Interviewer: The target is a fimbrial protein from Gammaproteobacteria, with this sequence: MKMSKKFLAGALIFSACSALSTVAQADNTITFNGIVSDTTCTATIDGGVTAIDMGTTSVADLKAYTFGAAKNFSFSLADCPTAEEGGNSVARVTFGGVSDTANSDYFKNQATDEPATGVAVALFDEAGNVMKNNEEGSDVDISSGAATIPFTVKMVKSGDADPTKGTVQTTVTYNVTYH

The starting antibody Fv, numbered sequentially along its heavy (HC) and light (LC) chains, is: VH: QVQLVQSGAEVKKPGSSVKVSCKASGGSKLDYAIGWVRQAPGQGLEWVGSVNFFVEYTNYARKFQGRVTITADKSSNIAYMELTSLRFEDTAVYYCARPLLTKRTPGNPKDYFGMDVWGQGTTVTVSS VL: QSALTQPPSASGSPGQSVTISCTGTYNNIIRYNSVSWYQQHAGKVPKLMIFEVNQRPSGVPDRFSGSKSGNTASLTVSGLQAEDEADYYCSSYDYSTREIVFGGGTKLTVL

Predicted structure:
């Protein structure tokens, strides 16, 4: 029972739509919003931020290369029960959000104020594998009570139509499962 | 069909730096990671670090942290390894190599699967 | 000290089988199937012989086989031939340190 897998259910996670995002950027500015959930471990992104600024990517680059610039971030798990304390040895991270219409592996642009069209958001692990919407990532060793996992976010061309300039915002919920 | 061609041999003094290049040619555009492995004379293989060009993520062996920088120029398909504050024990052949890539799935951490293509090696000699 | 332990040498006569061991930890041998094996002839670059514990790249003879049991991976060379005389290295990914690790190498001599 102490060694059994424990799942956190019911964590309600919202984007940081607060006044903390006080700086408006020009066209092609991206904010990636993450939500910290309280689980068996304490999870943080880049030491406790609630948003990832993807910067800008030109329409021409998306048309020519499909993906925008890489923005790396760290997903940290801390205060996990150790194996000696009867805790789990493995965690897996899932990112979930509204699927992009053209490719359900990607996240839809949810910006409402001058939104870019033909643009979605993609997440990748450290090896460059896509973190598909609502699909568990690879095993993460948490037997010592902690882990740090690098992830990468990119803007991506969505569908066949040429992208248009505008804002890109998406809300992504993360969930951690224990095994 | 993928080939990795490395820069030529270097002779360096202790305390200096060396930068070794590795140019990829042929093969698929899916080849976007390079690893660096060294071998001192009469010794075994030792991983130095790796770069993934797509996510622009670099991972270094702890032993070399702070003295090594691995970079890549995607436009030219050239990866670089720079080692600073050279010591006598850094005398080695430095290889670049391409890791086999496969899809990562839950419960199956296939994020490293060996290196199937190797450069010819670059001999770095550190002597006074 | 190498994270993976190999015997420094092994030997066999032509036609025999030789097994080279590679001993590690839970996080680099037991937990996952990330072991690879390399052959290196003197003065040559390493060649990948086995990946994912027991898979052979195209062009590697089936007399080279890999396995693991507990914290030990093994490379078996059957039908030993003179050209099998080389150094052999195991390698794996350590999931706790996130590093690629190599064994110290085994010099295989064909008698």
């Amino acid at each position: 029972m102490k060694m059994s897998k424990k799942f956190l259910a019911g964590a309600l996670i919202f984007s940081a739509c607060s006044a903390l995002s006080t700086v408006a950027q020009a066209d092609n500015t991206i904010t990636f919003n993450g939500i910290v959930s309280d689980t068996t471990c304490t999870a943080t992104i880049d030491g406790g931020v609630t948003a990832i600024d993807m910067g800008t990517t030109s329409v021409a680059d998306l048309k020519a290369y499909t993906f925008g610039a890489a923005k790396n971030f760290s997903f940290s798990l801390a205060d996990c029960p150790t194996a000696e304390e009867g805790g789990n040895s493995v965690a897996r991270v899932t990112f979930g959000g509204v699927s992009d219409t053209a490719n359900s592996d990607y996240f839809k642009n949810q910006a409402t104020d001058e939104p870019a069209t033909g643009v979605a958001v993609a997440l990748f692990d450290e090896a460059g594998n896509v973190m598909k919407n609502n699909e568990e990532g690879s095993d993460v060793d948490i037997s010592s009570g902690a882990a740090t996992i690098p992830f990468t976010v990119k803007m991506v061309k969505s569908g066949d139509a040429d992208p248009t300039k505008g804002t890109v915002q998406t809300t992504v919920t993360y969930n951690v499962t224990y095994h | 069909q993928v080939q990795l061609v490395q820069s030529g041999a270097e002779v360096k003094k202790p305390g200096s730096s060396v930068k070794v290049s590795c140019k990829a040619s042929g093969g698929s555009k899916l080849d976007y990671a390079i690893g660096w492995v060294r071998q001192a004379p009469g010794q075994g293989l030792e991983w130095v670090g790796s770069v993934n060009f797509f996510v622009e993520y670099t991972n270094y062996a702890r032993k070399f942290q702070g003295r090594v920088t691995i970079t890549a120029d995607k436009s030219s398909n050239i990866a670089y390894m720079e080692l600073t504050s050279l010591r006598f024990e850094d005398t080695a052949v430095y290889y670049c190599a391409r890791p086999l890539l496969t899809k990562r799935t839950p419960g199956n951490p296939k994020d490293y699967f060996g290196m199937d293509v190797w450069g010819q090696g670059t001999t770095v000699t550190v002597s006074s | 000290q190498s994270a993976l332990t190999q015997p420094p040498s092994a030997s066999g006569s032509p036609g025999q089988s030789v097994t080279i061991s590679c001993t590690g930890t839970y996080n680099n041998i037991i937990r996952y199937n990330s072991v690879s094996w390399y052959q290196q002839h003197a003065g040559k670059v390493p060649k990948l012989m086995i990946f994912e514990v027991n898979q052979r790249p195209s062009g590697v003879p089936d007399r080279f086989s890999g396995s693991k049991s507990g914290n030990t991976a093994s490379l078996t060379v059957s039908g030993l031939q003179a050209e099998d005389e080389a150094d052999y290295y195991c390698s794996s990914y350590d999931y706790s340190t996130r590093e690629i690790v190599f064994g110290g190498g085994t010099k295989l001599t064909v008698l």

Designer: Every structure and binding outcome here comes from computation, not from experiment.

Interviewer: What does HC Val55→Ile/Phe113→Tyr do?

Designer: It is predicted to destabilize the complex severely. In the starting design, HC Val55 in CDR-H2 rests against the target's Phe124 and Thr152, while HC Phe113 in CDR-H3 makes no lasting contact. The variant has no reliable bound arrangement, so contacts cannot explain the loss. We keep the starting design.

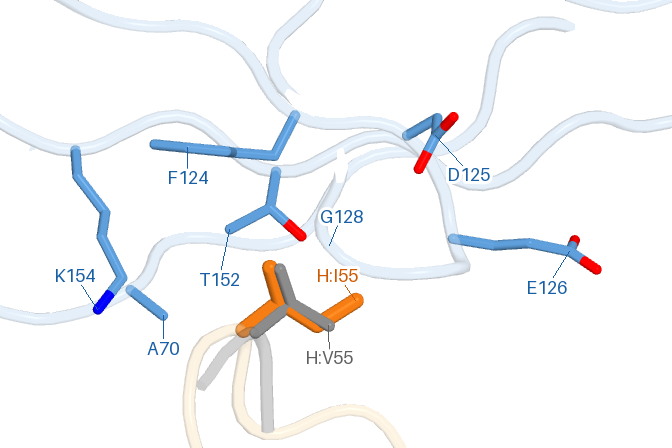
HC Val55→Ile near target Phe124 and Thr152, with the old side chain gray, the new one orange and target residues blue. Each close-up shows one of several predicted models, with close polar atoms joined by dashes; the text goes by what most predictions agree on, which may be fewer bonds.

Interviewer: And HC Lys29→Leu/Pro109→Arg/Lys110→Arg/Phe113→Tyr?

Designer: Computed binding goes up, and this becomes the working design. None of the original residues holds a steady contact. Now HC Arg110 in CDR-H3 forms a salt bridge with target Glu126, and HC Arg109 grazes Ser138, while HC Leu29 and Tyr113 stay uninvolved. Elsewhere, HC Arg104 and LC Arg31 lose some contacts. Arginine plausibly suits this acidic surface, but no single substitution can take the credit.

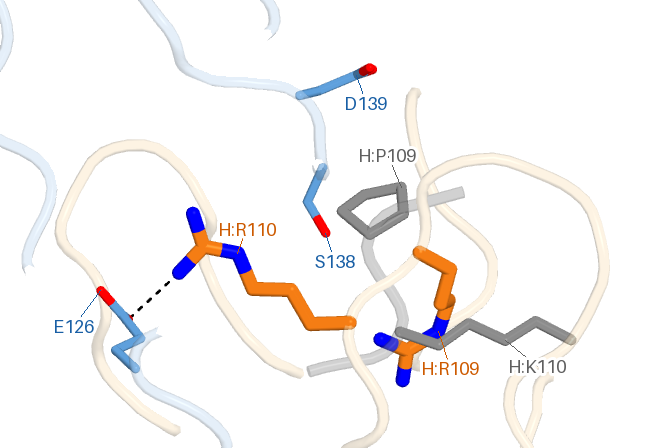
HC Pro109→Arg/Lys110→Arg with target Glu126, Ser138 and Asp139.

Interviewer: What about HC Val55→Ala/Tyr57→Arg/Asn108→Gln with LC Ser96→Arg?

Designer: That is a large predicted loss, with no dependable pose. In the working design, HC Val55 meets target Phe124 and Thr152, HC Tyr57 lies against Glu126 and Pro150, HC Asn108 makes a backbone hydrogen bond to Ser138, and LC Ser96 brushes Asp141. Alanine may leave too little side chain against Phe124, though the other substitutions could also be responsible.

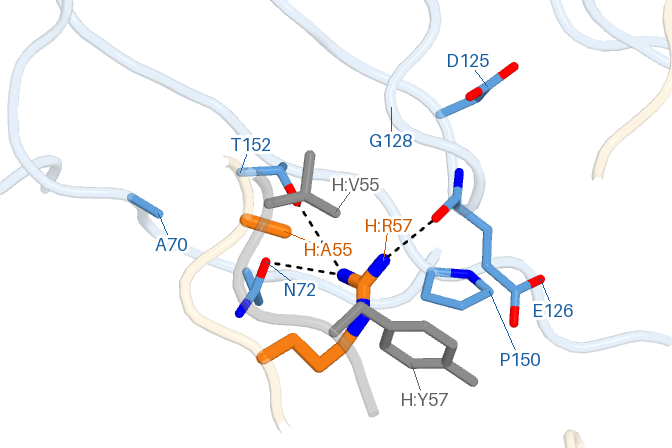
HC Val55→Ala/Tyr57→Arg near target Glu126, Pro150 and Thr152.

Interviewer: Suppose LC Ser96→Arg is paired with HC Glu56→Arg.

Designer: It is expected to be a weaker binder, so we leave it. HC Arg56 keeps the glutamate's contact with target Ala70 and its backbone hydrogen bond to Asn72. LC Arg96, in CDR-L3, turns a glancing contact with Asp141 into packing and a salt bridge. Those contacts don't explain the loss, and they show that a new salt bridge does not guarantee a better prediction.

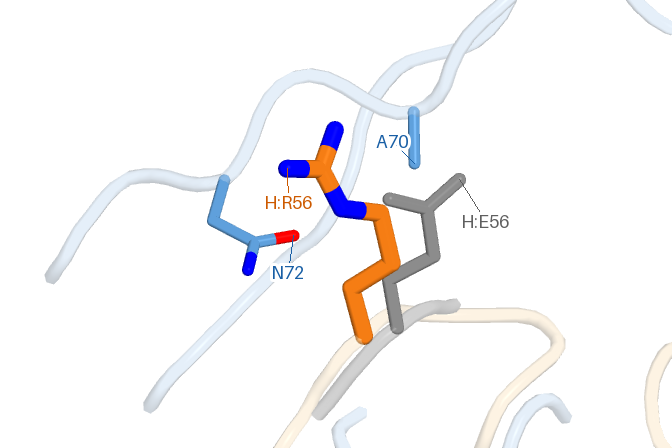
HC Glu56→Arg beside target Ala70 and Asn72.

Interviewer: How does HC Val55→Trp/Tyr57→Leu/Asp111→Ser with LC Tyr32→Asn fare?

Designer: It is predicted to bind far more weakly, and no trustworthy pose emerges. Tryptophan may be too bulky for the valine's place by target Phe124 and Thr152. But the design also removes the HC Tyr57 ring from Pro150 and replaces LC Tyr32, which packs against and hydrogen bonds to Asp139. HC Asp111 has no stable contact to lose. The cause stays open, and the working design stands.

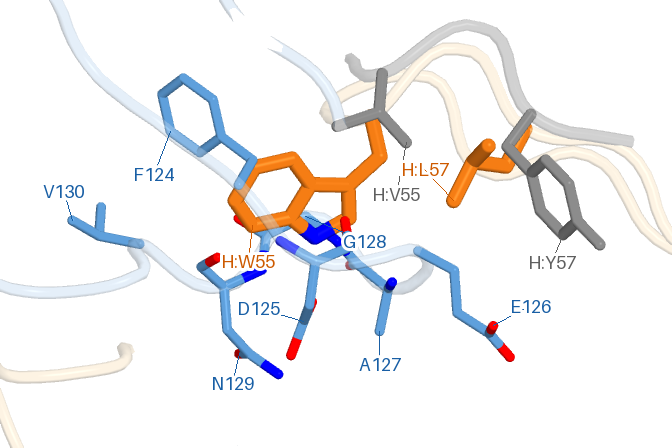
HC Val55→Trp/Tyr57→Leu laid onto the earlier design's pose, near target Phe124, Glu126 and Gly128.

Interviewer: What happens with HC Val55→Ile alone?

Designer: Computed binding is essentially unchanged, so it isn't adopted. Isoleucine keeps the contacts with target Phe124 and Thr152, extends to Glu126 and Gly128, and makes a backbone hydrogen bond to Asn72. Meanwhile, HC Glu56 loses its own bond to Asn72, other contacts slip, and LC Arg31 gains a salt bridge with Asp141. The gains and losses may cancel. The extra carbon evidently fits here, so isoleucine is not inherently disruptive, despite the earlier paired result.

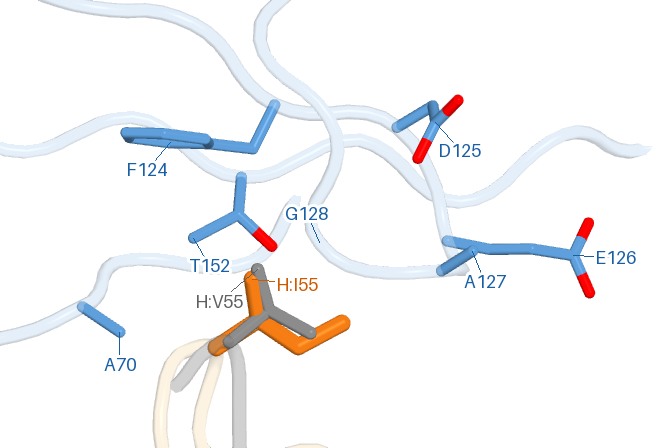
HC Val55→Ile among target Phe124, Glu126, Gly128 and Thr152.

Interviewer: What about LC Arg31→Asn/Tyr93→Phe?

Designer: The pair is predicted to destabilize the complex and is set aside. LC Arg31 in CDR-L1 only skims target Ser89, Val90 and Asp139, and asparagine still skims the latter two. The clearer change is in CDR-L3, where LC Phe93 lacks the hydroxyl that tyrosine uses to hydrogen bond to Glu126. That missing bond is a plausible cause, though it isn't tested separately.

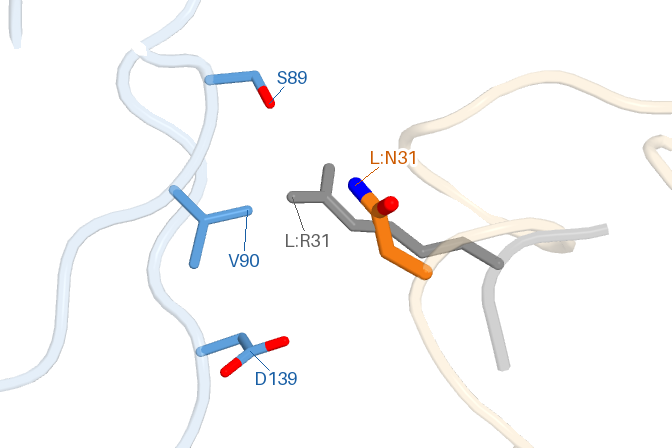
LC Arg31→Asn near target Ser89, Val90 and Asp139.

Interviewer: And HC Val55→Thr?

Designer: A predicted loss, so valine stays. Threonine has nearly the same shape but swaps a methyl for a hydroxyl. It keeps target Thr152 and gains a backbone hydrogen bond to Asn72, yet loses Phe124. The pose shifts: HC Glu56 leaves Ala70 and Asn72, HC Arg109 pairs with Asp125, and HC Lys74 approaches the like-charged Lys154. Since isoleucine is tolerated, I infer that this spot prefers a nonpolar side chain against the target's aromatic ring.

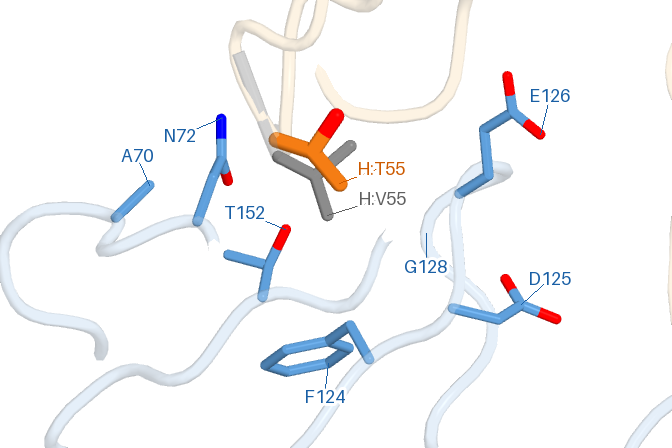
HC Val55→Thr with target Asn72, Phe124 and Thr152.

Interviewer: What does HC Arg104→Lys/Asn108→Arg do in CDR-H3?

Designer: Predicted binding stays about level, and we keep the working design. HC Arg104 has no persistent contact there, whereas lysine settles against target Asn129. HC Arg108 gives up the asparagine's backbone hydrogen bond to Ser138 and only grazes that residue. It looks like an even trade, with the added positive charge finding no acidic partner.

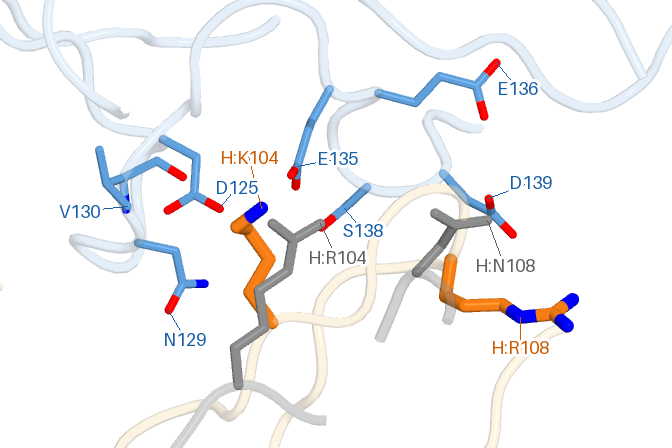
HC Arg104→Lys/Asn108→Arg near target Asn129, Ser138 and Asp139.

Interviewer: And HC Leu101→Ala, in the same loop?

Designer: No appreciable change is predicted, and leucine stays. Neither side chain engages the target, and the only addition is HC Arg109 leaning on target Ser138. The leucine's bulk appears unnecessary for this interface.

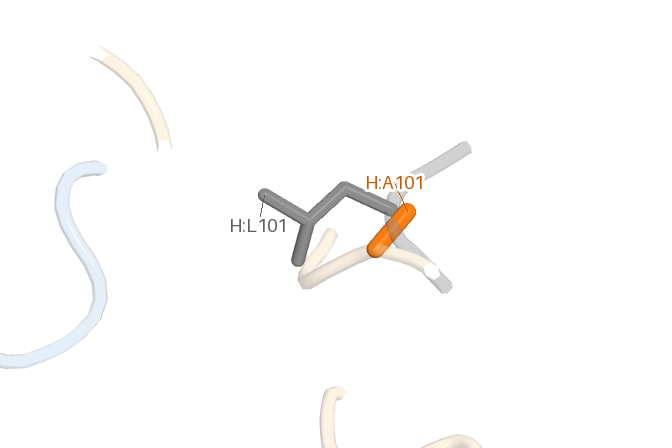
HC Leu101→Ala, with no target residue close enough to be drawn.

Interviewer: What about HC Tyr57→Ser?

Designer: It is expected to bind about as well, and is not carried forward. Serine loses the ring's contacts with target Glu126 and Pro150, but the pose adjusts. HC Glu56 hydrogen bonds to the Ala70 backbone, HC Val55 takes over the bond to Asn72, and HC Arg104 reaches Asp125. These may compensate. The tyrosine seems dispensable, which casts more suspicion on its companion substitutions in the earlier designs that replaced it.

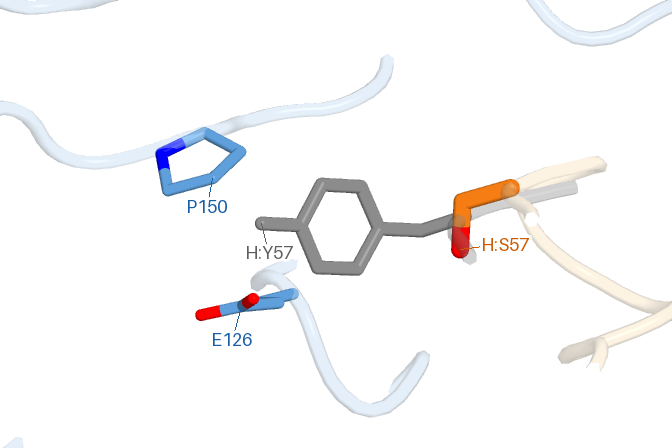
HC Tyr57→Ser beside target Glu126 and Pro150.

Interviewer: How does LC Arg31→Phe fare?

Designer: It is predicted to bind much more tightly and becomes the working design. Where arginine makes only glancing contacts, phenylalanine packs against target Val90, Asp139, Val140 and Asp141. Despite the aspartates, the valines offer nonpolar surface, which a flat ring probably covers better than a flexible, charged side chain. The pose also shifts, bringing HC Pro106 onto Arg92 and HC Arg104 onto Ser138, while LC Tyr32 loses its packing with Asp139. The gain belongs to this substitution, though part may come through that repositioning.

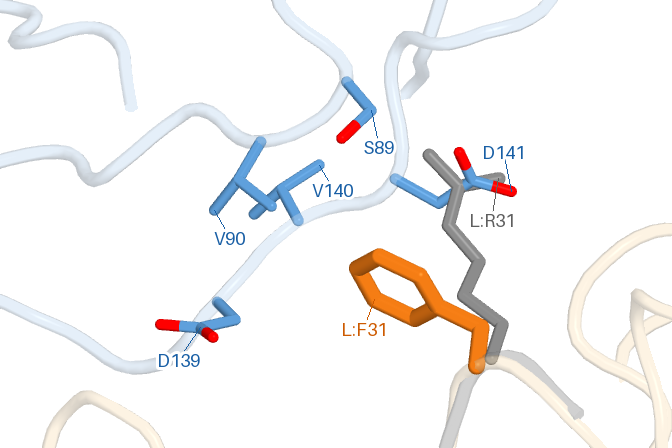
LC Arg31→Phe with target Val90, Asp139, Val140 and Asp141, the old binder laid onto the new pose.

Interviewer: What about HC Phe54→Ile/Val55→Ser/Gly107→Gln with LC Arg98→Asn?

Designer: Computed binding goes down sharply, with no credible pose, so we drop it. Every replaced residue touches the target. HC Phe54 nestles against Phe67, Phe124, Gly128 and Lys154, and HC Val55 covers Phe124 and Thr152. HC Gly107 makes a backbone hydrogen bond to Asp139. LC Arg98 forms a salt bridge with Glu126 and hydrogen bonds to the Thr148 backbone. Losing nonpolar packing and a charge pair together could explain the result, but their shares are unknown.

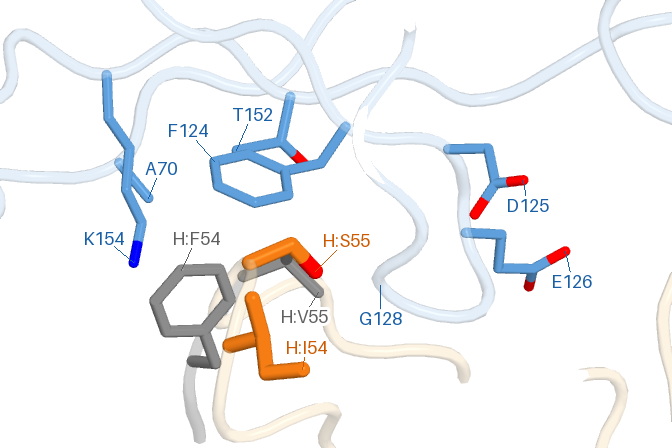
HC Phe54→Ile/Val55→Ser near target Phe124, Thr152 and Lys154.

Interviewer: And HC Val55→Ile/Lys103→Arg?

Designer: This is a predicted gain, and both substitutions are kept. Isoleucine again adds target Glu126 and Gly128 to the valine's contacts. HC Arg103 in CDR-H3 sits near the like-charged Lys132, just as lysine did, while HC Arg104 gains packing against Glu126. Fuller packing may help, but isoleucine alone was neutral in an earlier working design, so I can't credit either substitution individually.

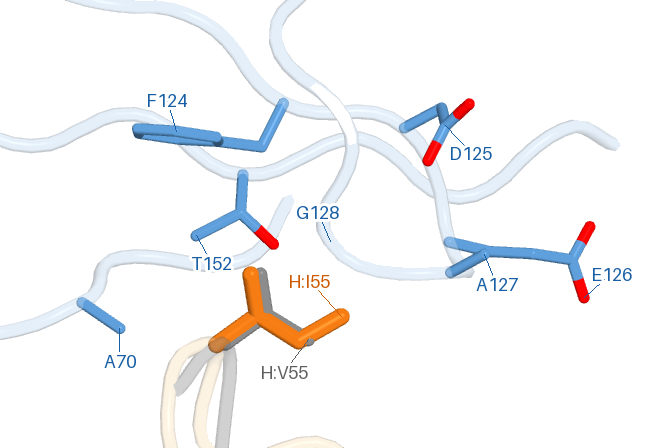
HC Val55→Ile with target Phe124, Glu126, Gly128 and Thr152.

Interviewer: Which design is best overall?

Designer: That one, which is expected to be a much stronger binder than the start and has a confidently modelled interface. It carries HC Lys29→Leu/Val55→Ile/Lys103→Arg/Pro109→Arg/Lys110→Arg/Phe113→Tyr and LC Arg31→Phe.

Its sequence is: VH: QVQLVQSGAEVKKPGSSVKVSCKASGGSLLDYAIGWVRQAPGQGLEWVGSVNFFIEYTNYARKFQGRVTITADKSSNIAYMELTSLRFEDTAVYYCARPLLTRRTPGNRRDYYGMDVWGQGTTVTVSS VL: QSALTQPPSASGSPGQSVTISCTGTYNNIIFYNSVSWYQQHAGKVPKLMIFEVNQRPSGVPDRFSGSKSGNTASLTVSGLQAEDEADYYCSSYDYSTREIVFGGGTKLTVL

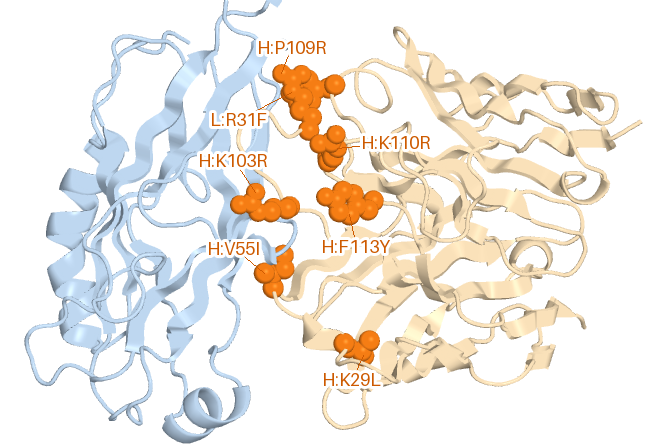
The whole final complex, with the target pale blue, the binder pale orange and side chains that differ from the start as orange spheres.

Interviewer: So what does this target want from a binder?

Designer: The predictions favor nonpolar packing on either side of an acidic region. The clearest evidence is for phenylalanine at LC 31, against target Val90 and the Asp139 to Asp141 loop. On the other side, they favor valine or isoleucine at HC 55 against target Phe124 and Thr152, with the ring of HC Phe54 next door.

Between these, the final model surrounds target Glu126 with salt bridges from HC Arg104 and LC Arg98 and a hydrogen bond from LC Tyr93. Target Asp139 pairs with HC Arg109 and hydrogen bonds to HC Gly107 and LC Tyr32. These contacts look worth preserving, although none is tested alone and the arginines change partners between models. HC 57 and 101 tolerate smaller side chains.

The predictions argue against a polar residue at HC 55, against replacing several contact residues at once, and against adding positive charge simply because the surface is acidic.